# Varying a minibinder against a PhzF family protein

Our target was a PhzF family phenazine biosynthesis protein from Propionibacteriaceae: MRPVDHVLRVFTDAEGRFGNFLGVFLDTAAWSDEFCQSRAADLGFSETVFVDDIRTGRIRIFTPTVKLGFAGHPTVGAAWLIDHLGHEVHTLECEVGTVYSVATQLGATVLADPAWSPPIDLTQVASPEVVDSYRPWEGSHEYVWAWIDEARGIVRARAFVDEVGIEEDEATGSAAILLAAHLNRALRIHQGVGSRIDVGPTHTSKVALSEDVKLDR

We started from this 67-residue minibinder: MSKPLRFDPSDARQFRRFMRGFKRYEDAAEANGGTLTPQQSDKAELLAIAFVVALSMVRRRQEERDR

Structure prediction before any mutation:
Amino acid sequence: MRPVDHVLRVFTDAEGRFGNFLGVFLDTAAWSDEFCQSRAADLGFSETVFVDDIRTGRIRIFTPTVKLGFAGHPTVGAAWLIDHLGHEVHTLECEVGTVYSVATQLGATVLADPAWSPPIDLTQVASPEVVDSYRPWEGSHEYVWAWIDEARGIVRARAFVDEVGIEEDEATGSAAILLAAHLNRALRIHQGVGSRIDVGPTHTSKVALSEDVKLDR
Amino acid sequence: MSKPLRFDPSDARQFRRFMRGFKRYEDAAEANGGTLTPQQSDKAELLAIAFVVALSMVRRRQEERDR
């Protein structure tokens, strides 16, 4: 049984704290979807990425239970890691298609179609204090948000996904994409305890999603 | 009053990579009568967005250290 090659944190703060974990396996082109799925289930992170071909950026993405065609923090994490390992690529090849990407030393920016995000209710509340005190309903599936500073596009948010138990997701790239598309403006989102997501429209129908990546191990 | 941004060697290397990237699109346009394809234009816009994000992160990191 081959151990995971890397673990990343994605959507961290400036000091590499918070965010979501991402498991990464390299050189996985010969692995079946079934085998990848079993490895993702064994790790138990919210997502795991399998880099089938590091030179082309071909990847597969799994939760512990299903394969995904696209997910925000796995594509940001994969784009960063591939560059960190010395491979300058400008695209990732996902099941949804080609995802344009730019790696930086601290993270990556990817171009995402809002249609790739699963639906979630976007619930605006009056203030960050109301976000912090928000009590989700049983079965909640919502991204609760408020302006910290509307002029600068700074948002406070929390994501509640209760389909497998009452879970607050620390950092939710897919919901951030939908919010930026809905508001049609650049946002800096402070989500969860301390995670940060930068997101904004382009003059296409797609949204740029950015954040810091830290190599955990 | 904003303090000067200080670039360490890794910041400087990162920004040189951005400049190479922008040069790539400048060269592509010159080779094609002053135009970029829609795909190249989308990639160039993404590069510009990533550059702004990277610069703001250098500033944020410096401000956090100075507190």

Let's begin with the site. The binder's second helix lay across target strands, from Y100 and V102 toward R188, R196 and D212. Its first helix met the target's D83, T104 and Q105. All the structures and binding outcomes here came from computation, and none was measured. At each step, a script mutated the best design so far, which we'll call the reference.

## Step 1: R17->M/L46->A

The binder's R17 formed a salt bridge with target D83, while L46 nestled among target Y100 to V102 and T109 to L111. Carrying both mutations, the binder was predicted to bind far worse than the reference. No reliable pose emerged. Losing either the charge pair or the leucine's packing could have been responsible.

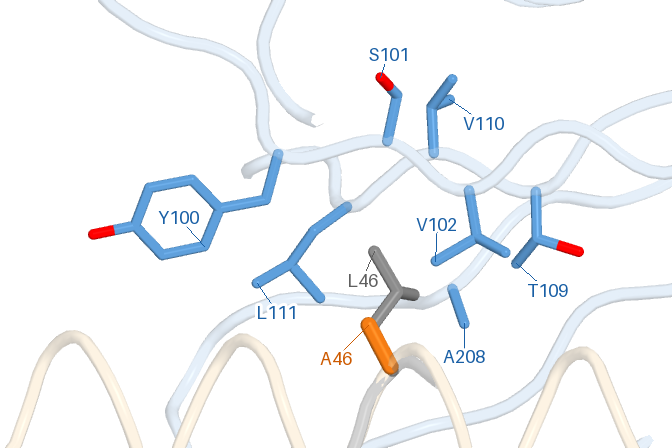
L46->A overlaid on the reference pose near target Y100, V102 and L111, with the old side chain gray, the new one orange and target residues blue. Only one of the repeated predictions is pictured each time, with dashes for its possible hydrogen bonds; the discussion ignores those that don't recur across predictions.

## Step 2: R24->Q

On the binder's first helix, R24 only grazed target H90. With glutamine there, we noted that predicted binding went down. The pose was uncertain, but with target E88 nearby, the arginine may have supplied a longer-range attraction.

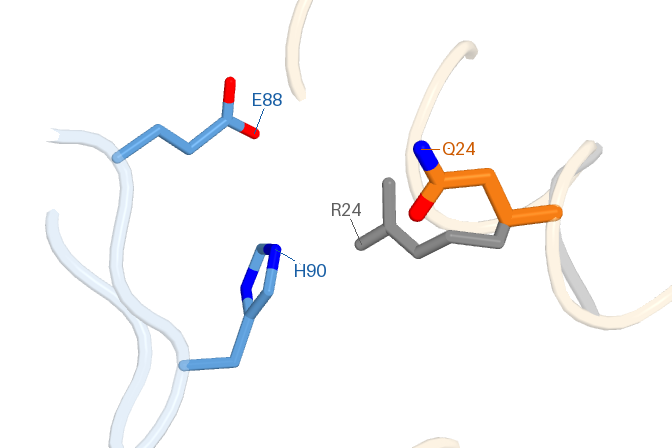
R24->Q overlaid on the reference pose near target E88 and H90.

## Step 3: R13->Y/R60->K

The binder's R13 had no lasting target contact, while R60 paired with target D212 beside the positive R188 and R196. When modeled, these mutations appeared to impair binding severely. The binder could not be placed reliably, so contacts offered no explanation.

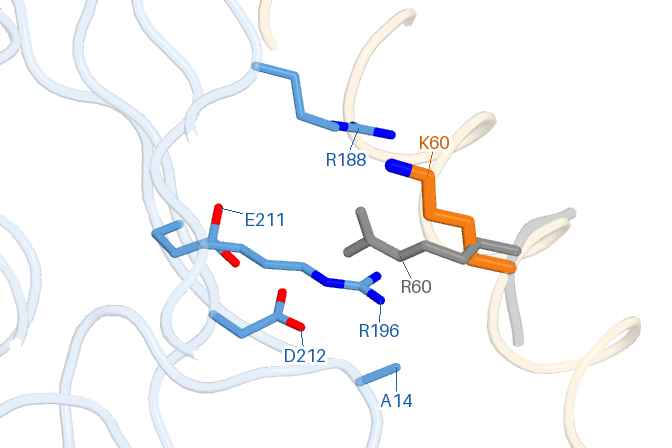
R60->K overlaid on the reference pose near target R188, R196 and D212.

## Step 4: Q14->E/K43->E

The binder's Q14 touched target T104 and Q105, hydrogen-bonding to the latter's backbone, and K43 leaned on target Y100. With two glutamates, the predicted grip was about the same, and the reference stayed. Those contacts survived, and hydrogen bonds appeared from E14 to target Q105 and from R24 to target H90. Both mutated positions apparently tolerated negative charge.

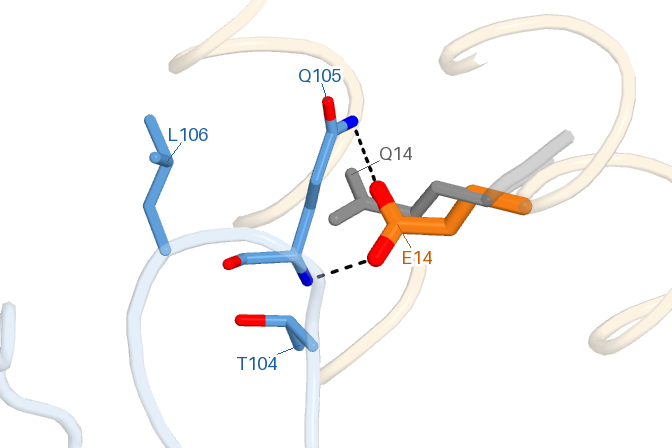
Q14->E beside target T104, Q105 and L106.

## Step 5: S10->Q/R17->H

On the binder's first helix, S10 hydrogen-bonded to target Q105, and R17 paired with target D83. Against the reference, computed binding came out far worse. There was no dependable pose. Histidine, short and mostly neutral, would probably replace that salt bridge poorly, though the glutamine may also have mattered.

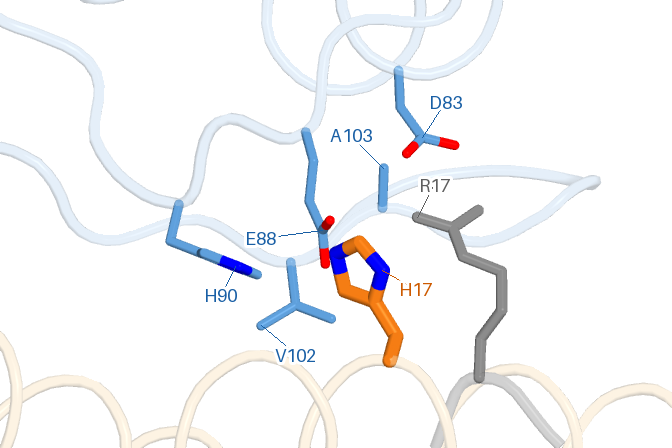
R17->H near target D83, E88 and H90.

## Step 6: R13->G/D42->F

The binder's R13 lacked a steady partner, and D42, on the second helix, rested against target Y100. In the predictions, this variant seemed to bind far less strongly than the reference. Its placement was unresolved. Glycine may have loosened the first helix, or phenylalanine may have suited the polar surroundings of target K206 poorly.

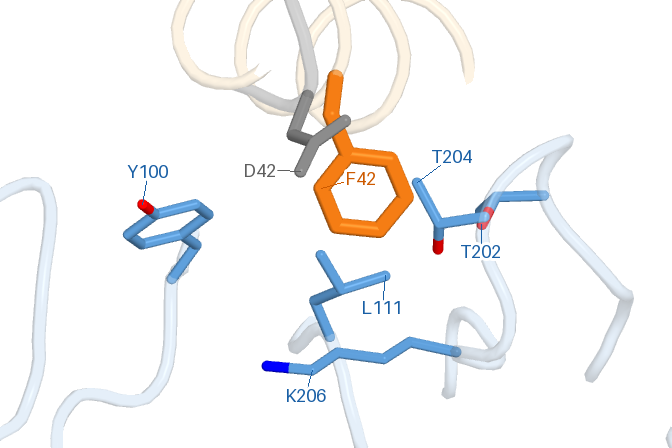
D42->F overlaid on the reference pose near target Y100, T204 and K206.

## Step 7: R13->L/R17->Y

Of these two binder arginines, only R17 had a steady partner, target D83. Carrying leucine and tyrosine instead, the binder was expected to bind much worse than the reference. No trustworthy pose resulted. Removing two positive charges plausibly reduced attraction to the target's acidic D83 and E88.

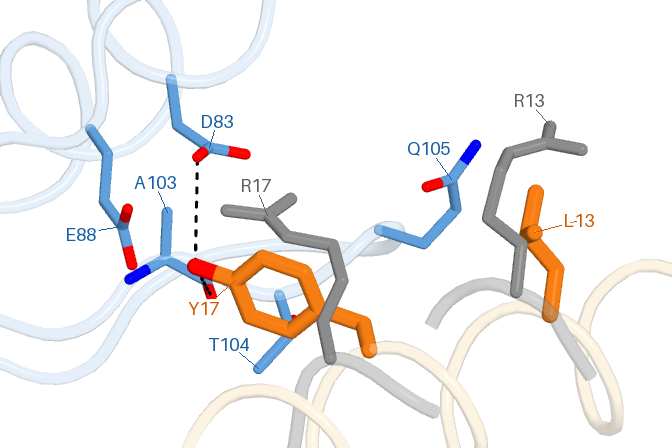
R13->L/R17->Y near target D83, E88 and Q105.

## Step 8: A50->W

Midway along the binder's second helix, A50 sat against target V102. For tryptophan, we noted a steep fall in predicted binding. The model found no convincing pose, probably because a large ring could not fit where the helix lay so close to the target's strands.

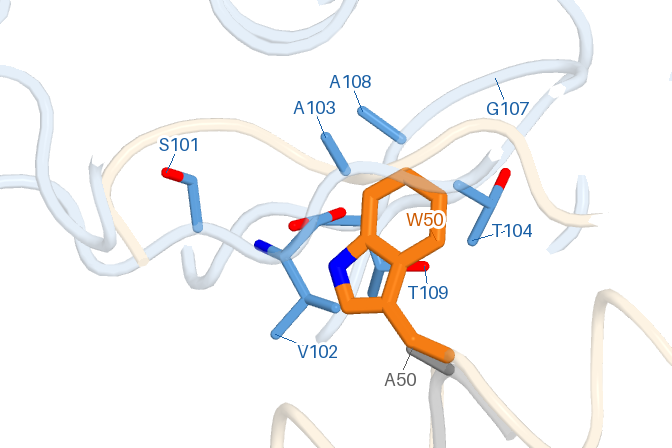
A50->W overlaid on the reference pose near target V102, T104 and T109.

## Step 9: R17->N/K43->W

Recall that the binder's R17 bridged to target D83 and its K43 touched target Y100. Modeled together, these mutations appeared to weaken binding greatly. The pose was again unreliable. The recurring losses pointed toward R17, although the tryptophan could have contributed.

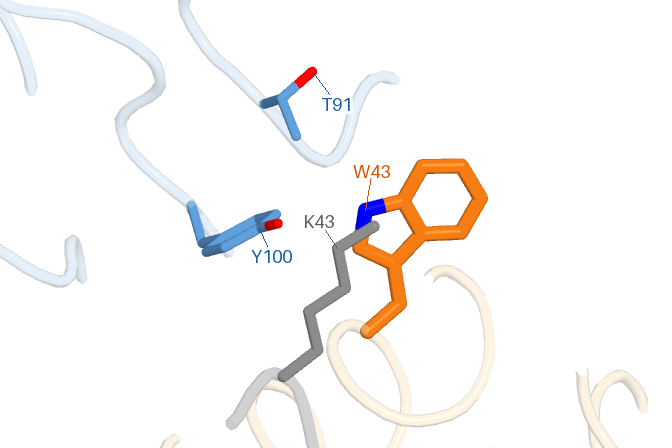
K43->W near target T91 and Y100.

## Step 10: Q39->E/D42->E

Early in the binder's second helix, Q39 brushed target Y100, and D42 rested on it. With glutamate at both positions, the binder was predicted to grip better, and it became the reference.

E39 now packed against target Y100. E42 kept that contact and reached target L111, T204 and K206, hydrogen-bonding to the threonine and forming a salt bridge with the lysine. Binder F18 also met target V102. The extra carbon at position 42 probably supplied useful reach, but neither mutation was tested alone.

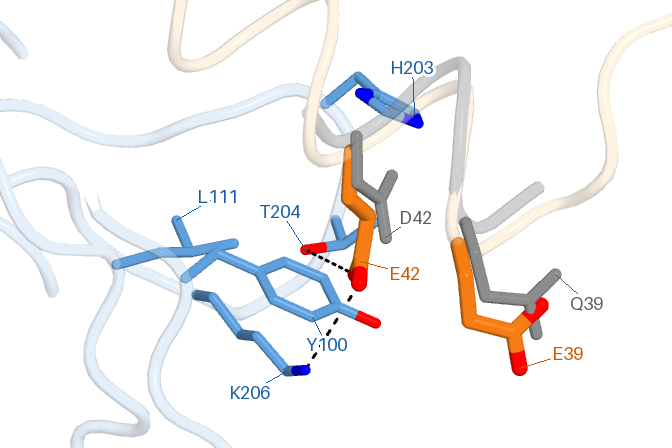
Q39->E/D42->E near target Y100, L111, T204 and K206.

## Step 11: R24->T

The binder's R24 now skimmed target E88 and H90. Set against the reference, the threonine variant's computed binding was worse. T24 made no stable target contact, which again suggested that a long, positive side chain helped at this edge.

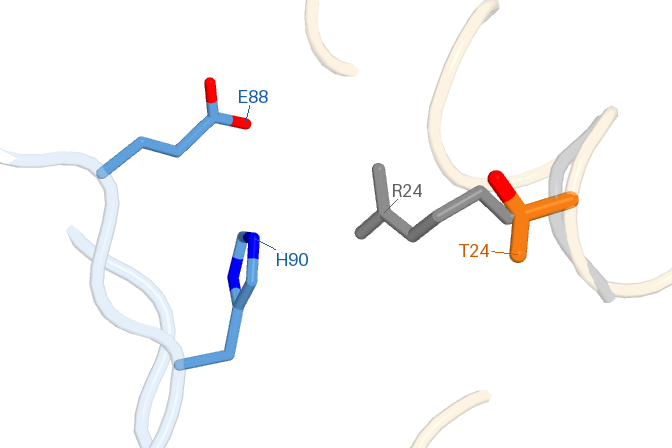
R24->T near target E88 and H90.

## Step 12: R24->I/R61->L

The binder's R24 lightly touched target E88 and H90, while R61, late in the second helix, lay against target L106. This variant seemed, as modeled, to bind much less strongly than the reference. It gave no reliable pose. Losing R24 probably contributed, and the share due to L61 remained unknown.

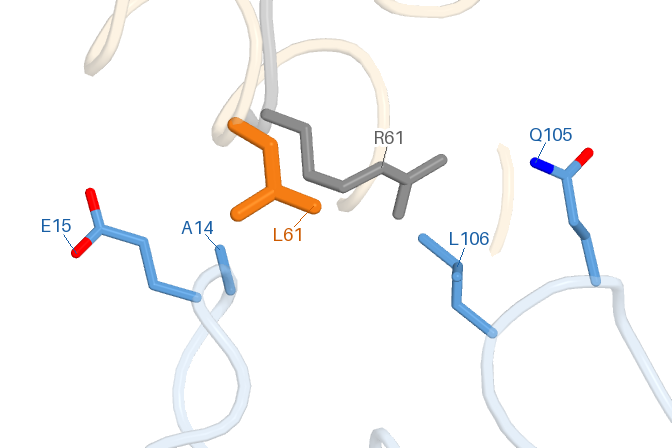
R61->L overlaid on the reference pose near target E15 and L106.

## Step 13: Q14->S/R60->D

The binder's Q14 contacted target T104 and Q105, and R60 sat near two like charges, target R188 and R196. Carrying serine and aspartate, the binder was predicted to bind better, and both mutations entered the reference.

D60 formed salt bridges with both target arginines, while S14 kept only faint contact. Elsewhere, binder F18 met target T104, E39 hydrogen-bonded to target Y100, and S10 traded its hydrogen bond to target Q105 for packing. Turning repulsion into attraction was a plausible reason, though the serine's effect was not separated out.

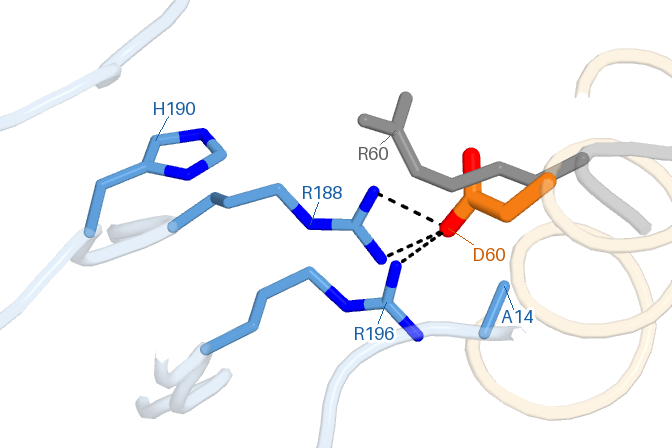
R60->D near target R188 and R196.

## Step 14: R13->M/I49->K

The binder's R13 still had no steady contact, and I49, on the second helix, covered target A208. Here we noted that predicted binding dropped sharply. The pose was unresolved. Burying a lysine's charge may have been costly, but an effect of losing R13 could not be excluded.

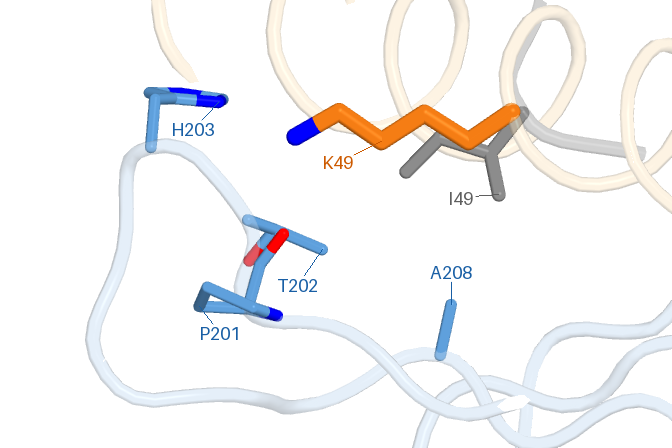
I49->K overlaid on the reference pose near target P201, H203 and A208.

## Step 15: A54->L/V58->A

On the binder's second helix, A54 just reached target T104, and V58 grazed target L106. The modeled pair appeared to impair binding. L54 packed against both target residues, while A58 stayed marginal. Binder L46 replaced A50 against target T109, and R61 touched target L106. These contacts did not explain the decline.

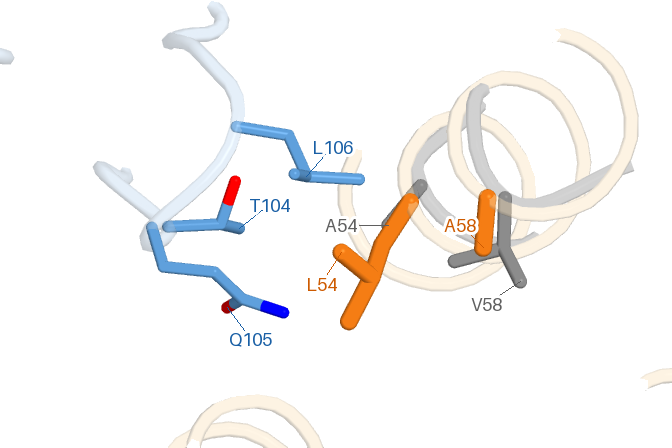
A54->L/V58->A near target T104, Q105 and L106.

## Step 16: R24->E/D60->N

The binder's R24 brushed target H90, and D60 bridged target R188 and R196. With these mutations, the predicted grip was far worse. E24 had no steady contact, and N60 only grazed target R188. The pose shifted, pairing binder R61 with target D212 and binder E64 with target R196. Those bridges apparently could not offset the lost aspartate, the reversed charge at position 24, or both.

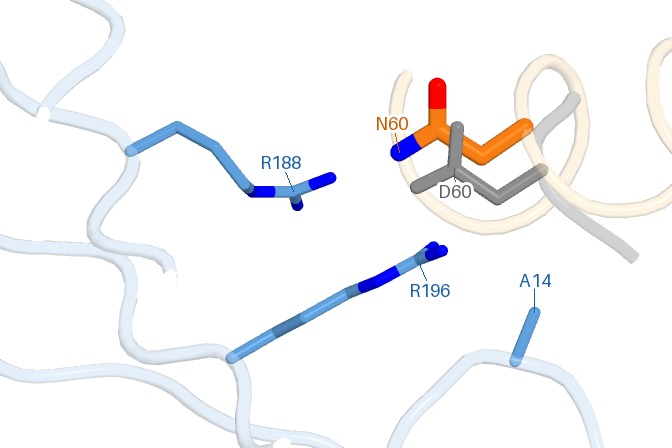
D60->N near target R188 and R196.

## Step 17: A54->W

The binder's A54 made only glancing contact with target T104. The tryptophan variant seemed, in the predictions, to bind more strongly, and it became the reference.

W54 lay against target T104 and L106 and hydrogen-bonded to target Q105. Binder V53 gained contact with target D198, while E39 lost its hydrogen bond to target Y100. Leucine had reached the same surface in a weaker variant, so the broad ring or its hydrogen bond may have mattered, although V58->A clouded that comparison.

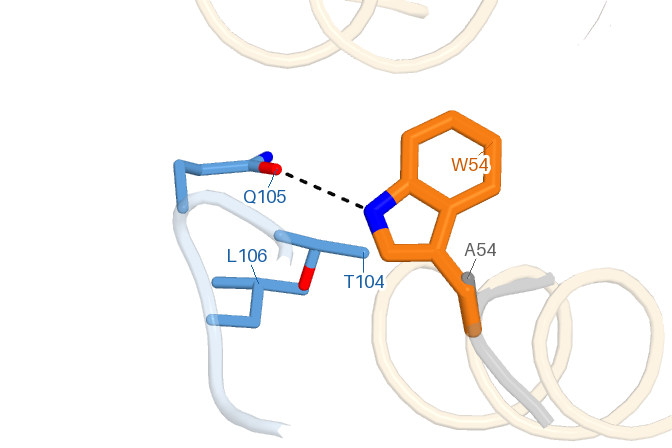
A54->W near target T104, Q105 and L106.

## Q14->S/Q39->E/D42->E/A54->W/R60->D together

The best design overall, predicted to bind far better than the start and with a confidently modeled interface, was: MSKPLRFDPSDARSFRRFMRGFKRYEDAAEANGGTLTPEQSEKAELLAIAFVVWLSMVRDRQEERDR

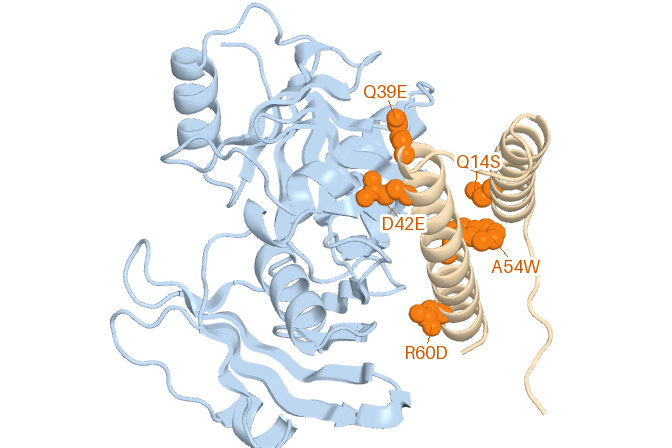
The final complex, with the target pale blue, the binder pale orange and side chains that differ from the start as orange spheres.

So what did this target want? At the center, the predictions favored keeping the binder's nonpolar L46, L47 and I49 over the target's strands, with a small residue at position 50. One turn along, they favored tryptophan at 54, against target T104 to L106.

Around that center, they favored complementary charge: binder E42 by target K206, binder D60 by target R188 and R196, and binder R17 by target D83 and E88. Those preferences, like those for L46 and I49, rested on paired mutations, and L47 was never varied. Single mutations supported keeping binder R24, despite its faint contacts, while positions 14 and 43 appeared more tolerant.

The predictions argued against a bulky ring at binder position 50 and, less directly, against shrinking L46, placing charge at 49 or stripping arginines from the first helix.